# Design review of a minibinder against a Nocardia TetR/AcrR regulator

The target was a TetR/AcrR family transcriptional regulator from Nocardia.

Target sequence: MVKRGPYGKGIERRERILEAALHTIAERGFLATSVAELAEAVGLSQSGLLHYFGSKEELFVAVLRKRDELTVAAVPEPTPELLVQIIRRNTQVPGLIELFTHMQAAAADPRHPAHEYMRTHYELGTAGFAELIRGMQRAGTVPANVDPEVMATAFMALSDGLQSRWLIDPSLDMAFHLHQFWTQYTGMPFPSA

Starting binder sequence: MTDAERLARALDRMSLWSIKNLLDIAEGYFAEVGTPRARAMYEQVRAEYRRRAREAARERGLR

Modelled complex:
Amino acid sequence: MVKRGPYGKGIERRERILEAALHTIAERGFLATSVAELAEAVGLSQSGLLHYFGSKEELFVAVLRKRDELTVAAVPEPTPELLVQIIRRNTQVPGLIELFTHMQAAAADPRHPAHEYMRTHYELGTAGFAELIRGMQRAGTVPANVDPEVMATAFMALSDGLQSRWLIDPSLDMAFHLHQFWTQYTGMPFPSA
Amino acid sequence: MTDAERLARALDRMSLWSIKNLLDIAEGYFAEVGTPRARAMYEQVRAEYRRRAREAARERGLR
């Protein structure tokens, strides 16, 4: 194999910039990180960095897409417990929760780059979680009378809301609340395996 | 493509920092559910993290 792979230099460099931006925001916090600081972290001027992405808003959406790509690609068939573990891990990267929360609010404007990101994020997330629920109904571990799309929407909304609240009150036990919601909503214990 | 092959491809595209994040998720998941599939994921991610960390340490030592 040829070492260092193909020389798609523009694409490879853009991806390295996104990884570095993701790391910087995660470590420093979204609110505390400026475009100037991101540019410095990757060895570019602000205008050089924005040349790759168009605007700071588009850069931040690209960082969220990168986060999703890395997590989702590595976990091809999640379980309810694996989804809870992802949420637990998010407490170690609060800057990314900050970023998601800000982009979620910005997405209400259809002209903002976050609008299409969030619409797709919700659509795919609801569909994937609903399919997970349907599989569990077939296995007898979730009652047949649960509407999978309604439950998926509620669980995702609760997850997002708990994380936004956690930014304000880090003592909040998000996994506990997700487990309780599951038990109350389905009448069944939270699946462990 | 197997789960192991898919995971290996994803890990190839990750920085050491990103692999550490995935390792923490895999560790917590395995600790909670204890299944062979969860263990396999955890062990694969851990092995790749250790390999990449050793490479990074050697590169710093050469400087």
């Amino acid at each position: 194999m040829v070492k260092r792979g193909p020389y798609g230099k523009g694409i490879e460099r853009r991806e390295r910039i996104l990884e570095a931006a993701l790391h910087t925001i995660a470590e420093r916090g979204f609110l505390a990180t400026s475009v100037a600081e991101l540019a410095e972290a990757v060895g570019l001027s602000q205008s050089g960095l924005l040349h790759y992405f168009g605007s700071k808003e588009e850069l931040f959406v690209a960082v969220l897409r990168k986060r999703d790509e890395l997590t989702v690609a590595a976990v091809p068939e999640p379980t309810p417990e694996l989804l809870v573990q992802i949420i637990r891990r998010n407490t170690q990267v609060p800057g990314l929760i900050e970023l998601f929360t800000h982009m979620q609010a910005a997405a209400a404007d259809p002209r903002h780059p976050a609008h299409e990101y969030m619409r797709t994020h919700y659509e795919l997330g609801t569909a994937g979680f609903a399919e997970l629920i349907r599989g569990m109904q077939r296995a007898g571990t979730v009652p047949a009378n649960v509407d999978p799309e309604v439950m998926a929407t509620a669980f995702m909304a609760l997850s997002d809301g708990l994380q936004s609240r956690w930014l304000i009150d880090p003592s909040l036990d998000m996994a506990f609340h997700l487990h309780q919601f599951w038990t109350q909503y389905t009448g069944m214990p939270f699946p462990s395996a | 493509m197997t789960d192991a092959e898919r995971l290996a491809r994803a890990l190839d595209r990750m920085s050491l920092w990103s692999i550490k994040n995935l390792l923490d998720i895999a560790e917590g998941y395995f600790a909670e559910v204890g299944t062979p599939r969860a263990r396999a994921m955890y062990e694969q991610v851990r092995a790749e993290y250790r390999r990449r960390a050793r490479e990074a340490a050697r590169e710093r030592g050469l400087r």

All structures and binding outcomes here were computed predictions, and none was checked by experiment.

1. A10->M in the binder, when compared with the starting design, produced much looser predicted binding. A10, in the binder's first helix, had rested against target A73 and A74, and with methionine there the complex could not be modelled reliably. The likely reason was that the helices approached too closely to admit a long side chain. The mutation was dropped.

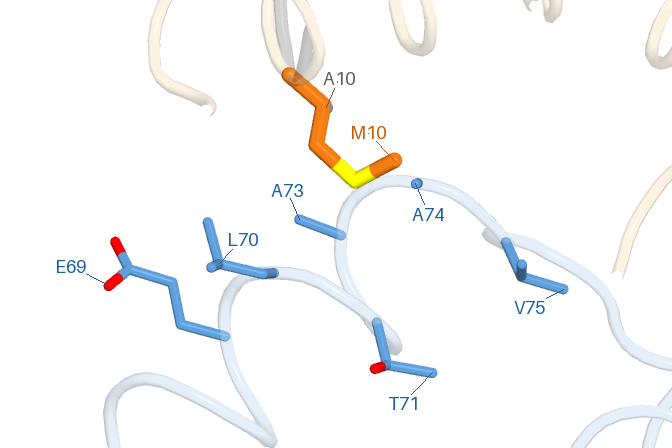
A10->M laid onto the earlier design's pose near target L70, A73 and A74, with the old side chain gray, the new one orange and target residues blue. Dashes in these pictures mark polar contacts in a single prediction; a bond that most other predictions lack is treated as absent in the text.

2. The next candidate carried Y29->L, which tended to worsen predicted binding. In the binder's second helix, Y29 had hydrogen-bonded to target T79 and lain against E81, L82 and Q85. The leucine variant had no dependable placement on the target, perhaps because a smaller aliphatic side chain could not cover the patch as the flat ring had. Tyrosine stayed.

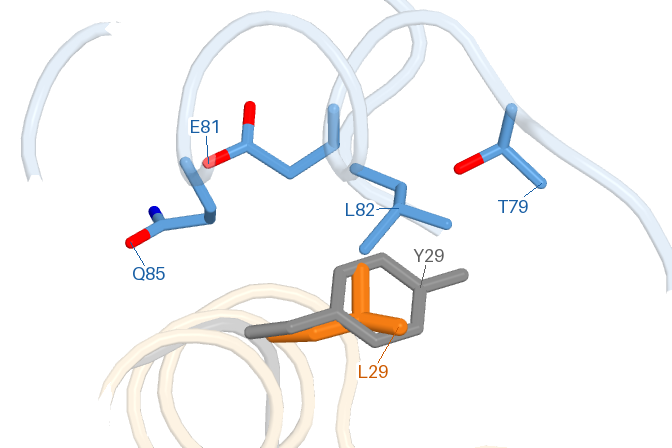
Y29->L with target T79, E81, L82 and Q85.

3. Y29->K had a large loss as its predicted consequence for complex formation. Lysine might in principle have paired with target E81, but no convincing bound structure emerged. A flexible, charged chain was probably a poor substitute for a ring lying on hydrophobic target L82, and the starting design remained the best so far.

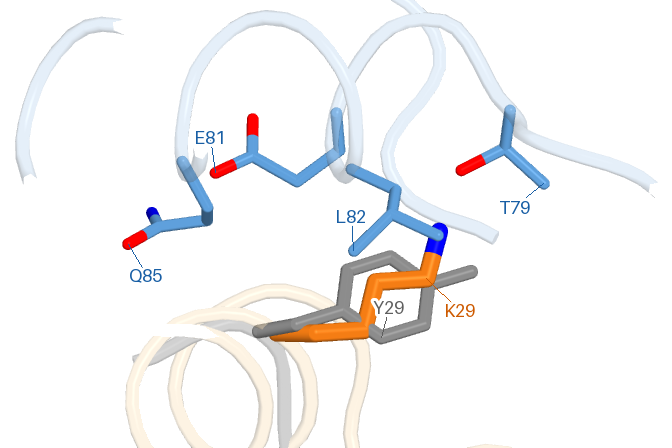
Y29->K laid onto the earlier design's pose, with target T79, E81, L82 and Q85.

4. The I25->T change seemed to hurt predicted binding badly. I25, in the middle of the binder's second helix, had nestled against target I86 and R89, whereas the variant's position on the target was uncertain. Threonine kept the branched shape but was shorter and polar, which suggested that this site needed nonpolar bulk. Isoleucine was retained.

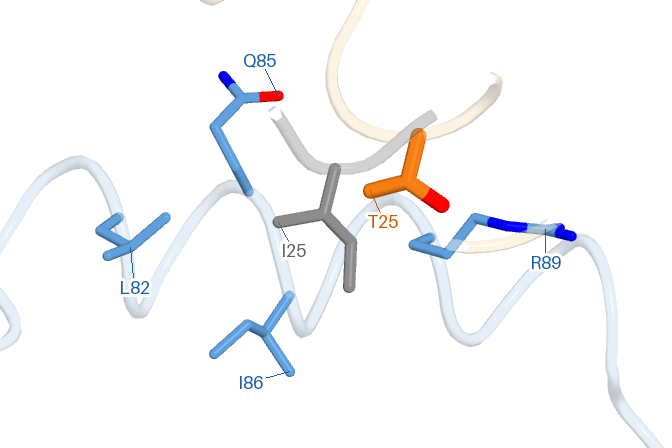
I25->T laid onto the earlier design's pose, with target L82, Q85, I86 and R89.

5. Under R13->K, the predicted affinity of this binder hardly moved. R13, in the first helix, had formed a salt bridge with target E69 while sitting near the like charge of target K66. Lysine made no lasting contact, and binder A10 lost its contact with target A74. Losing an attraction and a repulsion together may have roughly evened out. The mutation was not kept.

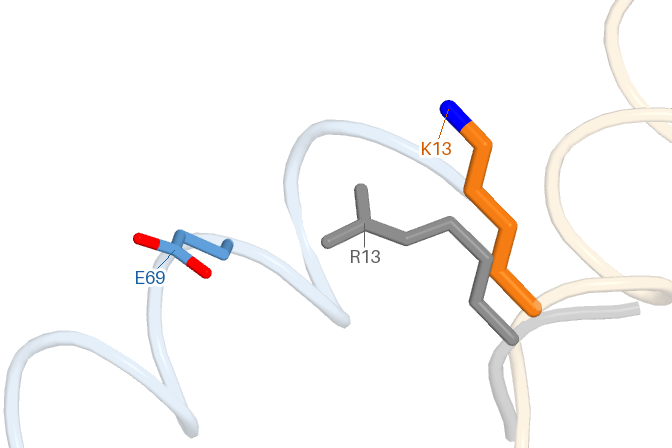
R13->K with target E69.

6. It seemed that V33->R, when placed in the best design so far, was strongly unfavorable to predicted binding. V33, at the end of the second helix, had fitted against target E81, S192 and A193. The arginine variant yielded no trustworthy complex despite the nearby acid, possibly because the space suited only a compact side chain. It was discarded.

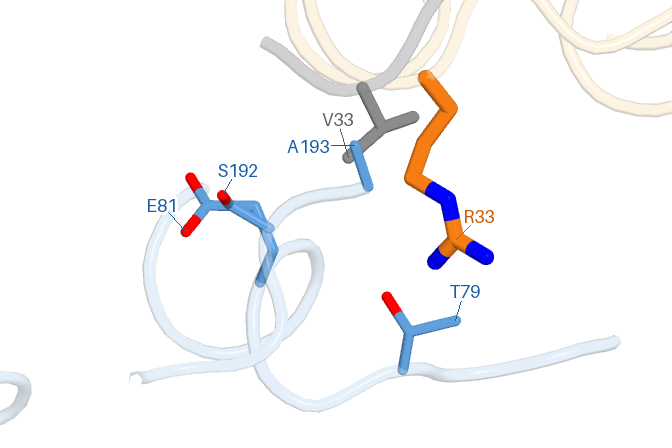
V33->R with target T79, E81, S192 and A193.

7. N21->D, when compared with the best design so far, produced much tighter predicted binding. N21, in the second helix, had hydrogen-bonded to target R89 and leaned against it. Aspartate preserved that packing and formed salt bridges with both R67 and R89 of the target, while binder R13 no longer sat in a like-charge pairing with target K66. The gain most plausibly came from placing a negative charge beside the arginines with almost no change in shape. This candidate became the best design so far.

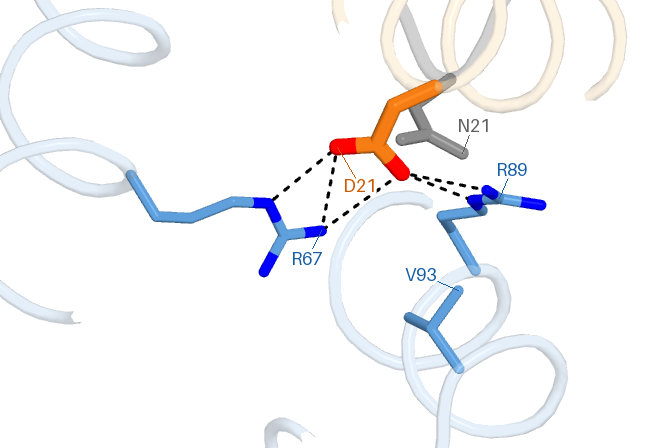
N21->D with target R67, R89 and V93.

8. Next came R13->F, R37->L and E55->D, which together tended to worsen predicted binding greatly. Binder R13 by now only grazed the target. In the third helix, R37 had formed a salt bridge with target E77, and E55 had no regular partner. The variant could not be placed with confidence. Removing the R37 charge was a plausible cause, but no mutation was isolated, and all were dropped.

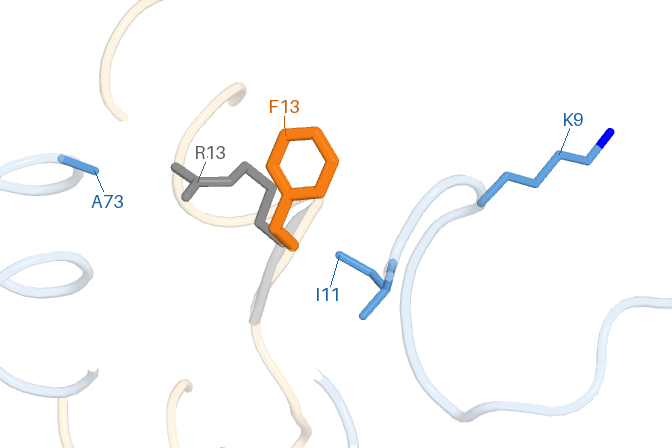
R13->F laid onto the earlier design's pose, with target K9, I11 and A73.

9. For R6->V, I25->Y and E32->D, the predicted consequence for complex formation was a large loss. Binder R6 had touched target P76, binder I25 had sat against target Q85, I86 and R89, and binder E32 had lain beside target E81. No reliable complex was obtained. Tyrosine may have been too large for the site that isoleucine filled, although the other mutations could have contributed. None was carried forward.

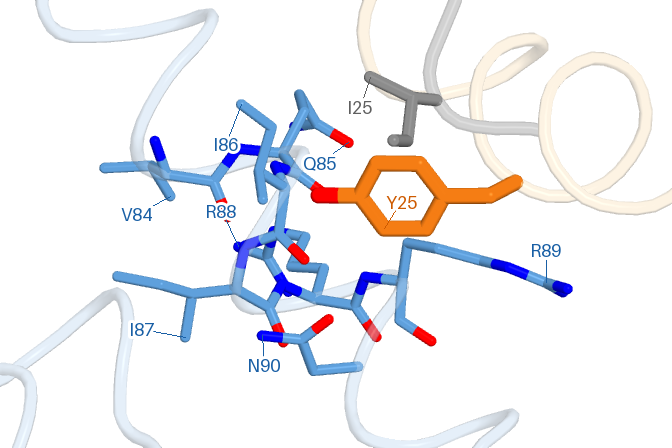
I25->Y laid onto the earlier design's pose, with target Q85, I86, R88 and R89.

10. The combined L22->I, V33->T and M41->F change seemed to help predicted binding. Binder I22 met target A74 as leucine had, and T33 kept target E81 and S192 while giving up A193. In the third helix, M41 had only brushed target V75 and L82, whereas F41 settled against V75 and P76. Binder R6 lost its packing on P76. The ring's fuller contact with a nonpolar loop offered a reasonable explanation, but the credit could not be divided. All three mutations were kept.

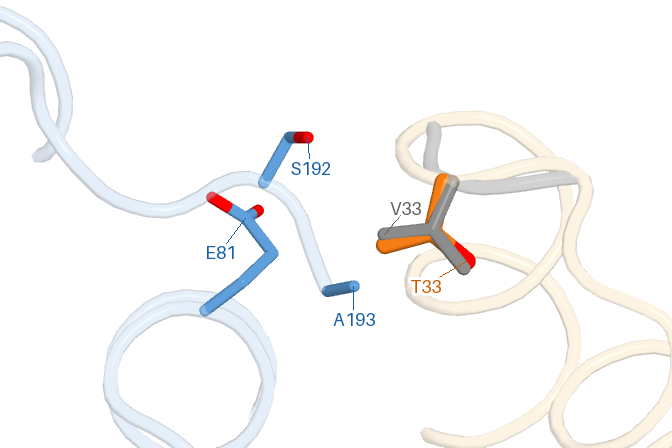
V33->T with target E81, S192 and A193.

11. Under D21->E, I25->V and E59->D, the predicted affinity moved downward. Binder E21 still bridged target R67 and R89, V25 still met target I86 and R89, and position 59 stayed out of the interface. Binder W17 lost its hydrogen bond to target E27. Such similar contacts explained little, though a longer acid or a smaller hydrophobic residue may have fitted less snugly. The candidate was set aside.

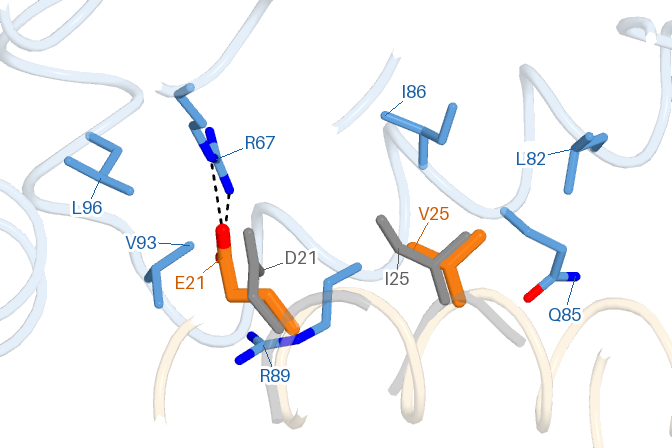
I25->V and D21->E with target R67, L82, Q85, I86 and R89.

12. It seemed that G28->E, R52->G and E59->K, when placed in the best design so far, were highly unfavorable to predicted binding. G28, in the second helix, had lightly touched target Q85, while binder R52 and E59 had no consistent target partners. The variant's binding mode was unresolved. Glutamate might have crowded the interface, or glycine might have destabilized the third helix. The mutations were dropped.

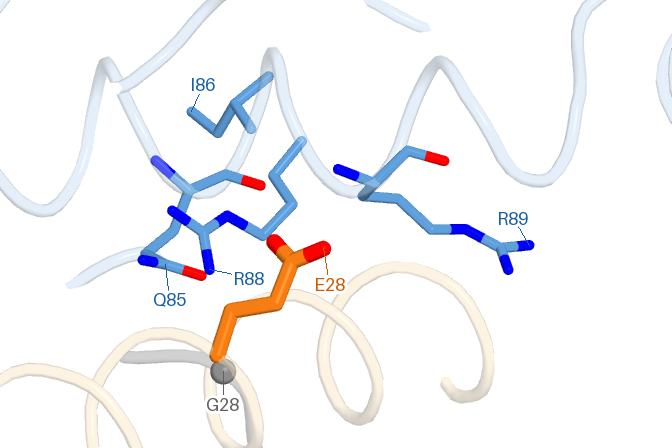
G28->E laid onto the earlier design's pose, with target Q85, I86, R88 and R89.

13. D3->R, when compared with the best design so far, produced tighter predicted binding. D3, early in the first helix, had made no stable contact, and arginine only skimmed target E77. Elsewhere, binder D21, I25 and Y29 gained packing against target R89, Q85 and A193, respectively. Binder W17 and Y29 lost their hydrogen bonds to target E27 and T79, and binder D24 lost its salt bridge to R89. These mixed shifts gave no clear explanation, though a positive charge near E77 may have been favorable. The mutation was carried forward.

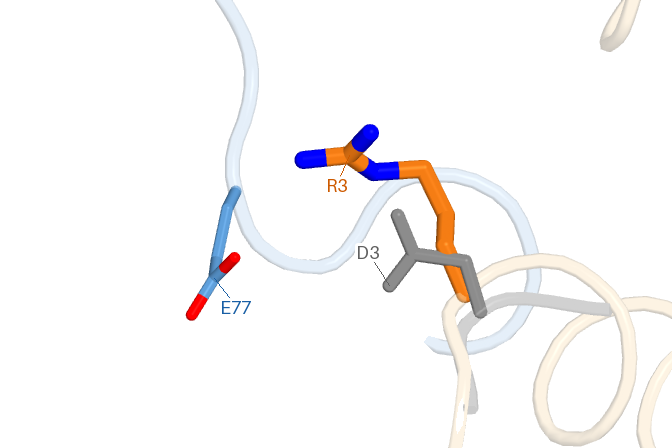
D3->R with target E77.

14. The following candidate combined R6->V, D24->Y and T33->L, which tended to worsen predicted binding sharply. Binder position 6 remained marginal, and L33 kept contact with target E81 and S192. In the second helix, D24 had made a backbone hydrogen bond to target R88 and rested on R89. Y24 instead lay against target R88, R89 and Q92 and hydrogen-bonded to Q92. Binder S15, Y29 and F41 lost packing against target E19, A193 and L82, respectively, so the added bulk may have unseated the wider interface. No single mutation could be blamed, and none was kept.

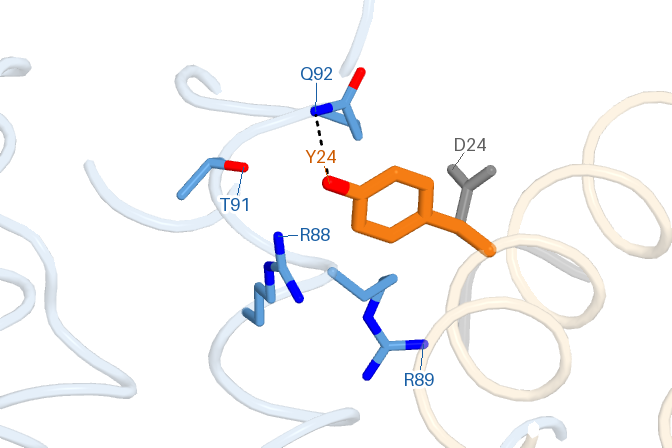
D24->Y with target R88, R89, T91 and Q92.

15. For E32->Y, the predicted consequence for complex formation was a loss. E32, late in the second helix, had touched target E81 despite their like charges. Tyrosine removed that repulsion and reached target H179 as well, and the polar contacts lost with D3->R returned. However, binder D21 and I25 lost packing against target R89 and Q85, and binder D24 lost its backbone hydrogen bond to target R88. Contact at the edge may have come at the expense of the center. Glutamate stayed.

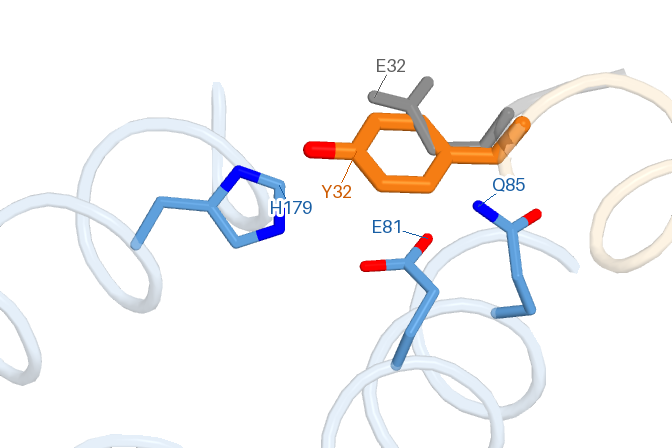
E32->Y with target E81, Q85 and H179.

16. The R6->K change seemed to do next to nothing to predicted binding. R6, in the first helix, had only glanced off target P76 and E77, and lysine made no persistent contact. Keeping the charge at a peripheral position presumably disturbed little. The best design so far was unchanged.

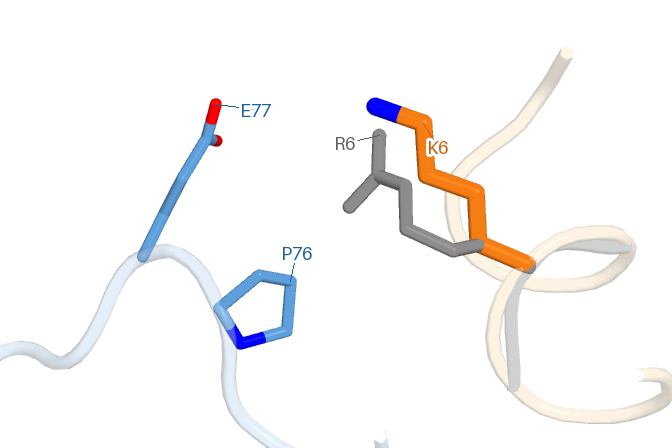
R6->K with target P76 and E77.

17. Under G28->Q, the predicted affinity of this binder moved downward. Glycine had scarcely reached target Q85 and R88, whereas glutamine pressed against Q85. Binder R3 and D24 gained salt bridges to target E77 and R89, and binder Y29 regained its hydrogen bond to target T79. Against that, binder D21 and F41 lost packing on target R89 and L82, and the backbone hydrogen bond between D24 and target R88 disappeared. A side chain here may have propped the helices apart, so that the added polar contacts did not pay off. Glycine was retained.

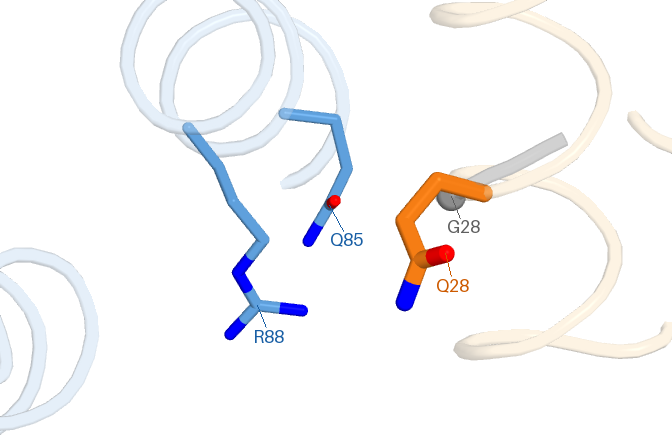
G28->Q with target Q85 and R88.

18. It seemed that Y29->H, when placed in the best design so far, was unfavorable to predicted binding. Tyrosine had covered target E81, L82 and A193. Histidine kept E81 and L82 and hydrogen-bonded to target T79, leaving A193 to binder T35. Binder W17 and D24 recovered their polar contacts with target E27 and R89, but binder D21 and F41 again lost packing on target R89 and L82. This suggested that the larger ring mattered more than the bond to T79. The mutation was not kept.

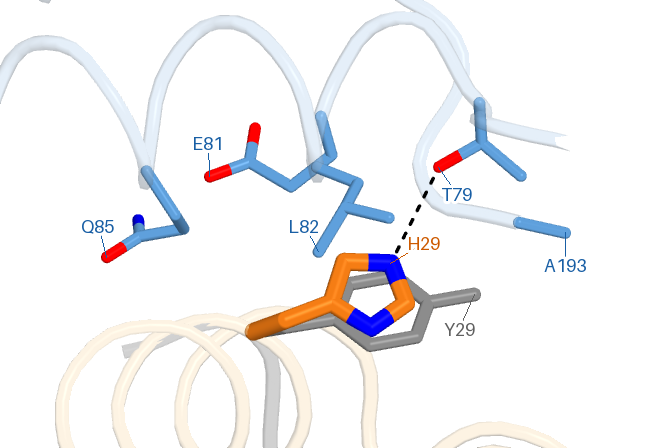
Y29->H with target T79, E81, L82, Q85 and A193.

The best design overall was candidate 13, which carried D3->R, N21->D, L22->I, V33->T and M41->F and was predicted to bind far better than the starting design.

Final binder sequence: MTRAERLARALDRMSLWSIKDILDIAEGYFAETGTPRARAFYEQVRAEYRRRAREAARERGLR

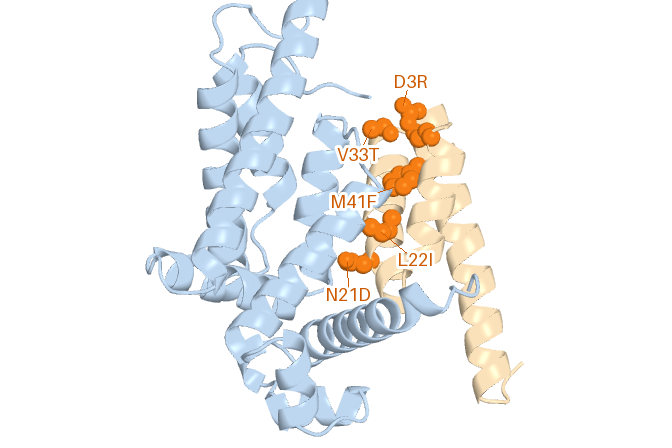
The whole final complex, with the target pale blue, the binder pale orange and the side chains that differ from the start as orange spheres.

The predictions favored an interface carried by the binder's second helix. The clearest preference was for aspartate at 21, facing target R67 and R89. Further along, they favored isoleucine at 25 against target I86, a large aromatic ring at 29 over target L82, glycine at 28 and a compact valine or threonine at 33. Arginine at 3, near target E77, also helped, while isoleucine at 22 and phenylalanine at 41 were supported only as part of a group. Binder W17 lay against target L22, H23, A26 and V93, and binder S15 and S18 hydrogen-bonded to target E19, but these positions were never varied.

The predictions disfavored long side chains at binder positions 10, 28 and 33, a small polar residue at 25, tyrosine at 32 and every replacement tried for Y29. Lysine at 6 or 13 made little difference. Extra hydrogen bonds and salt bridges did not raise predicted affinity when packing against target R89 or L82 was lost, so the favored design matched the target's arginines with a short acid and kept the second helix closely seated.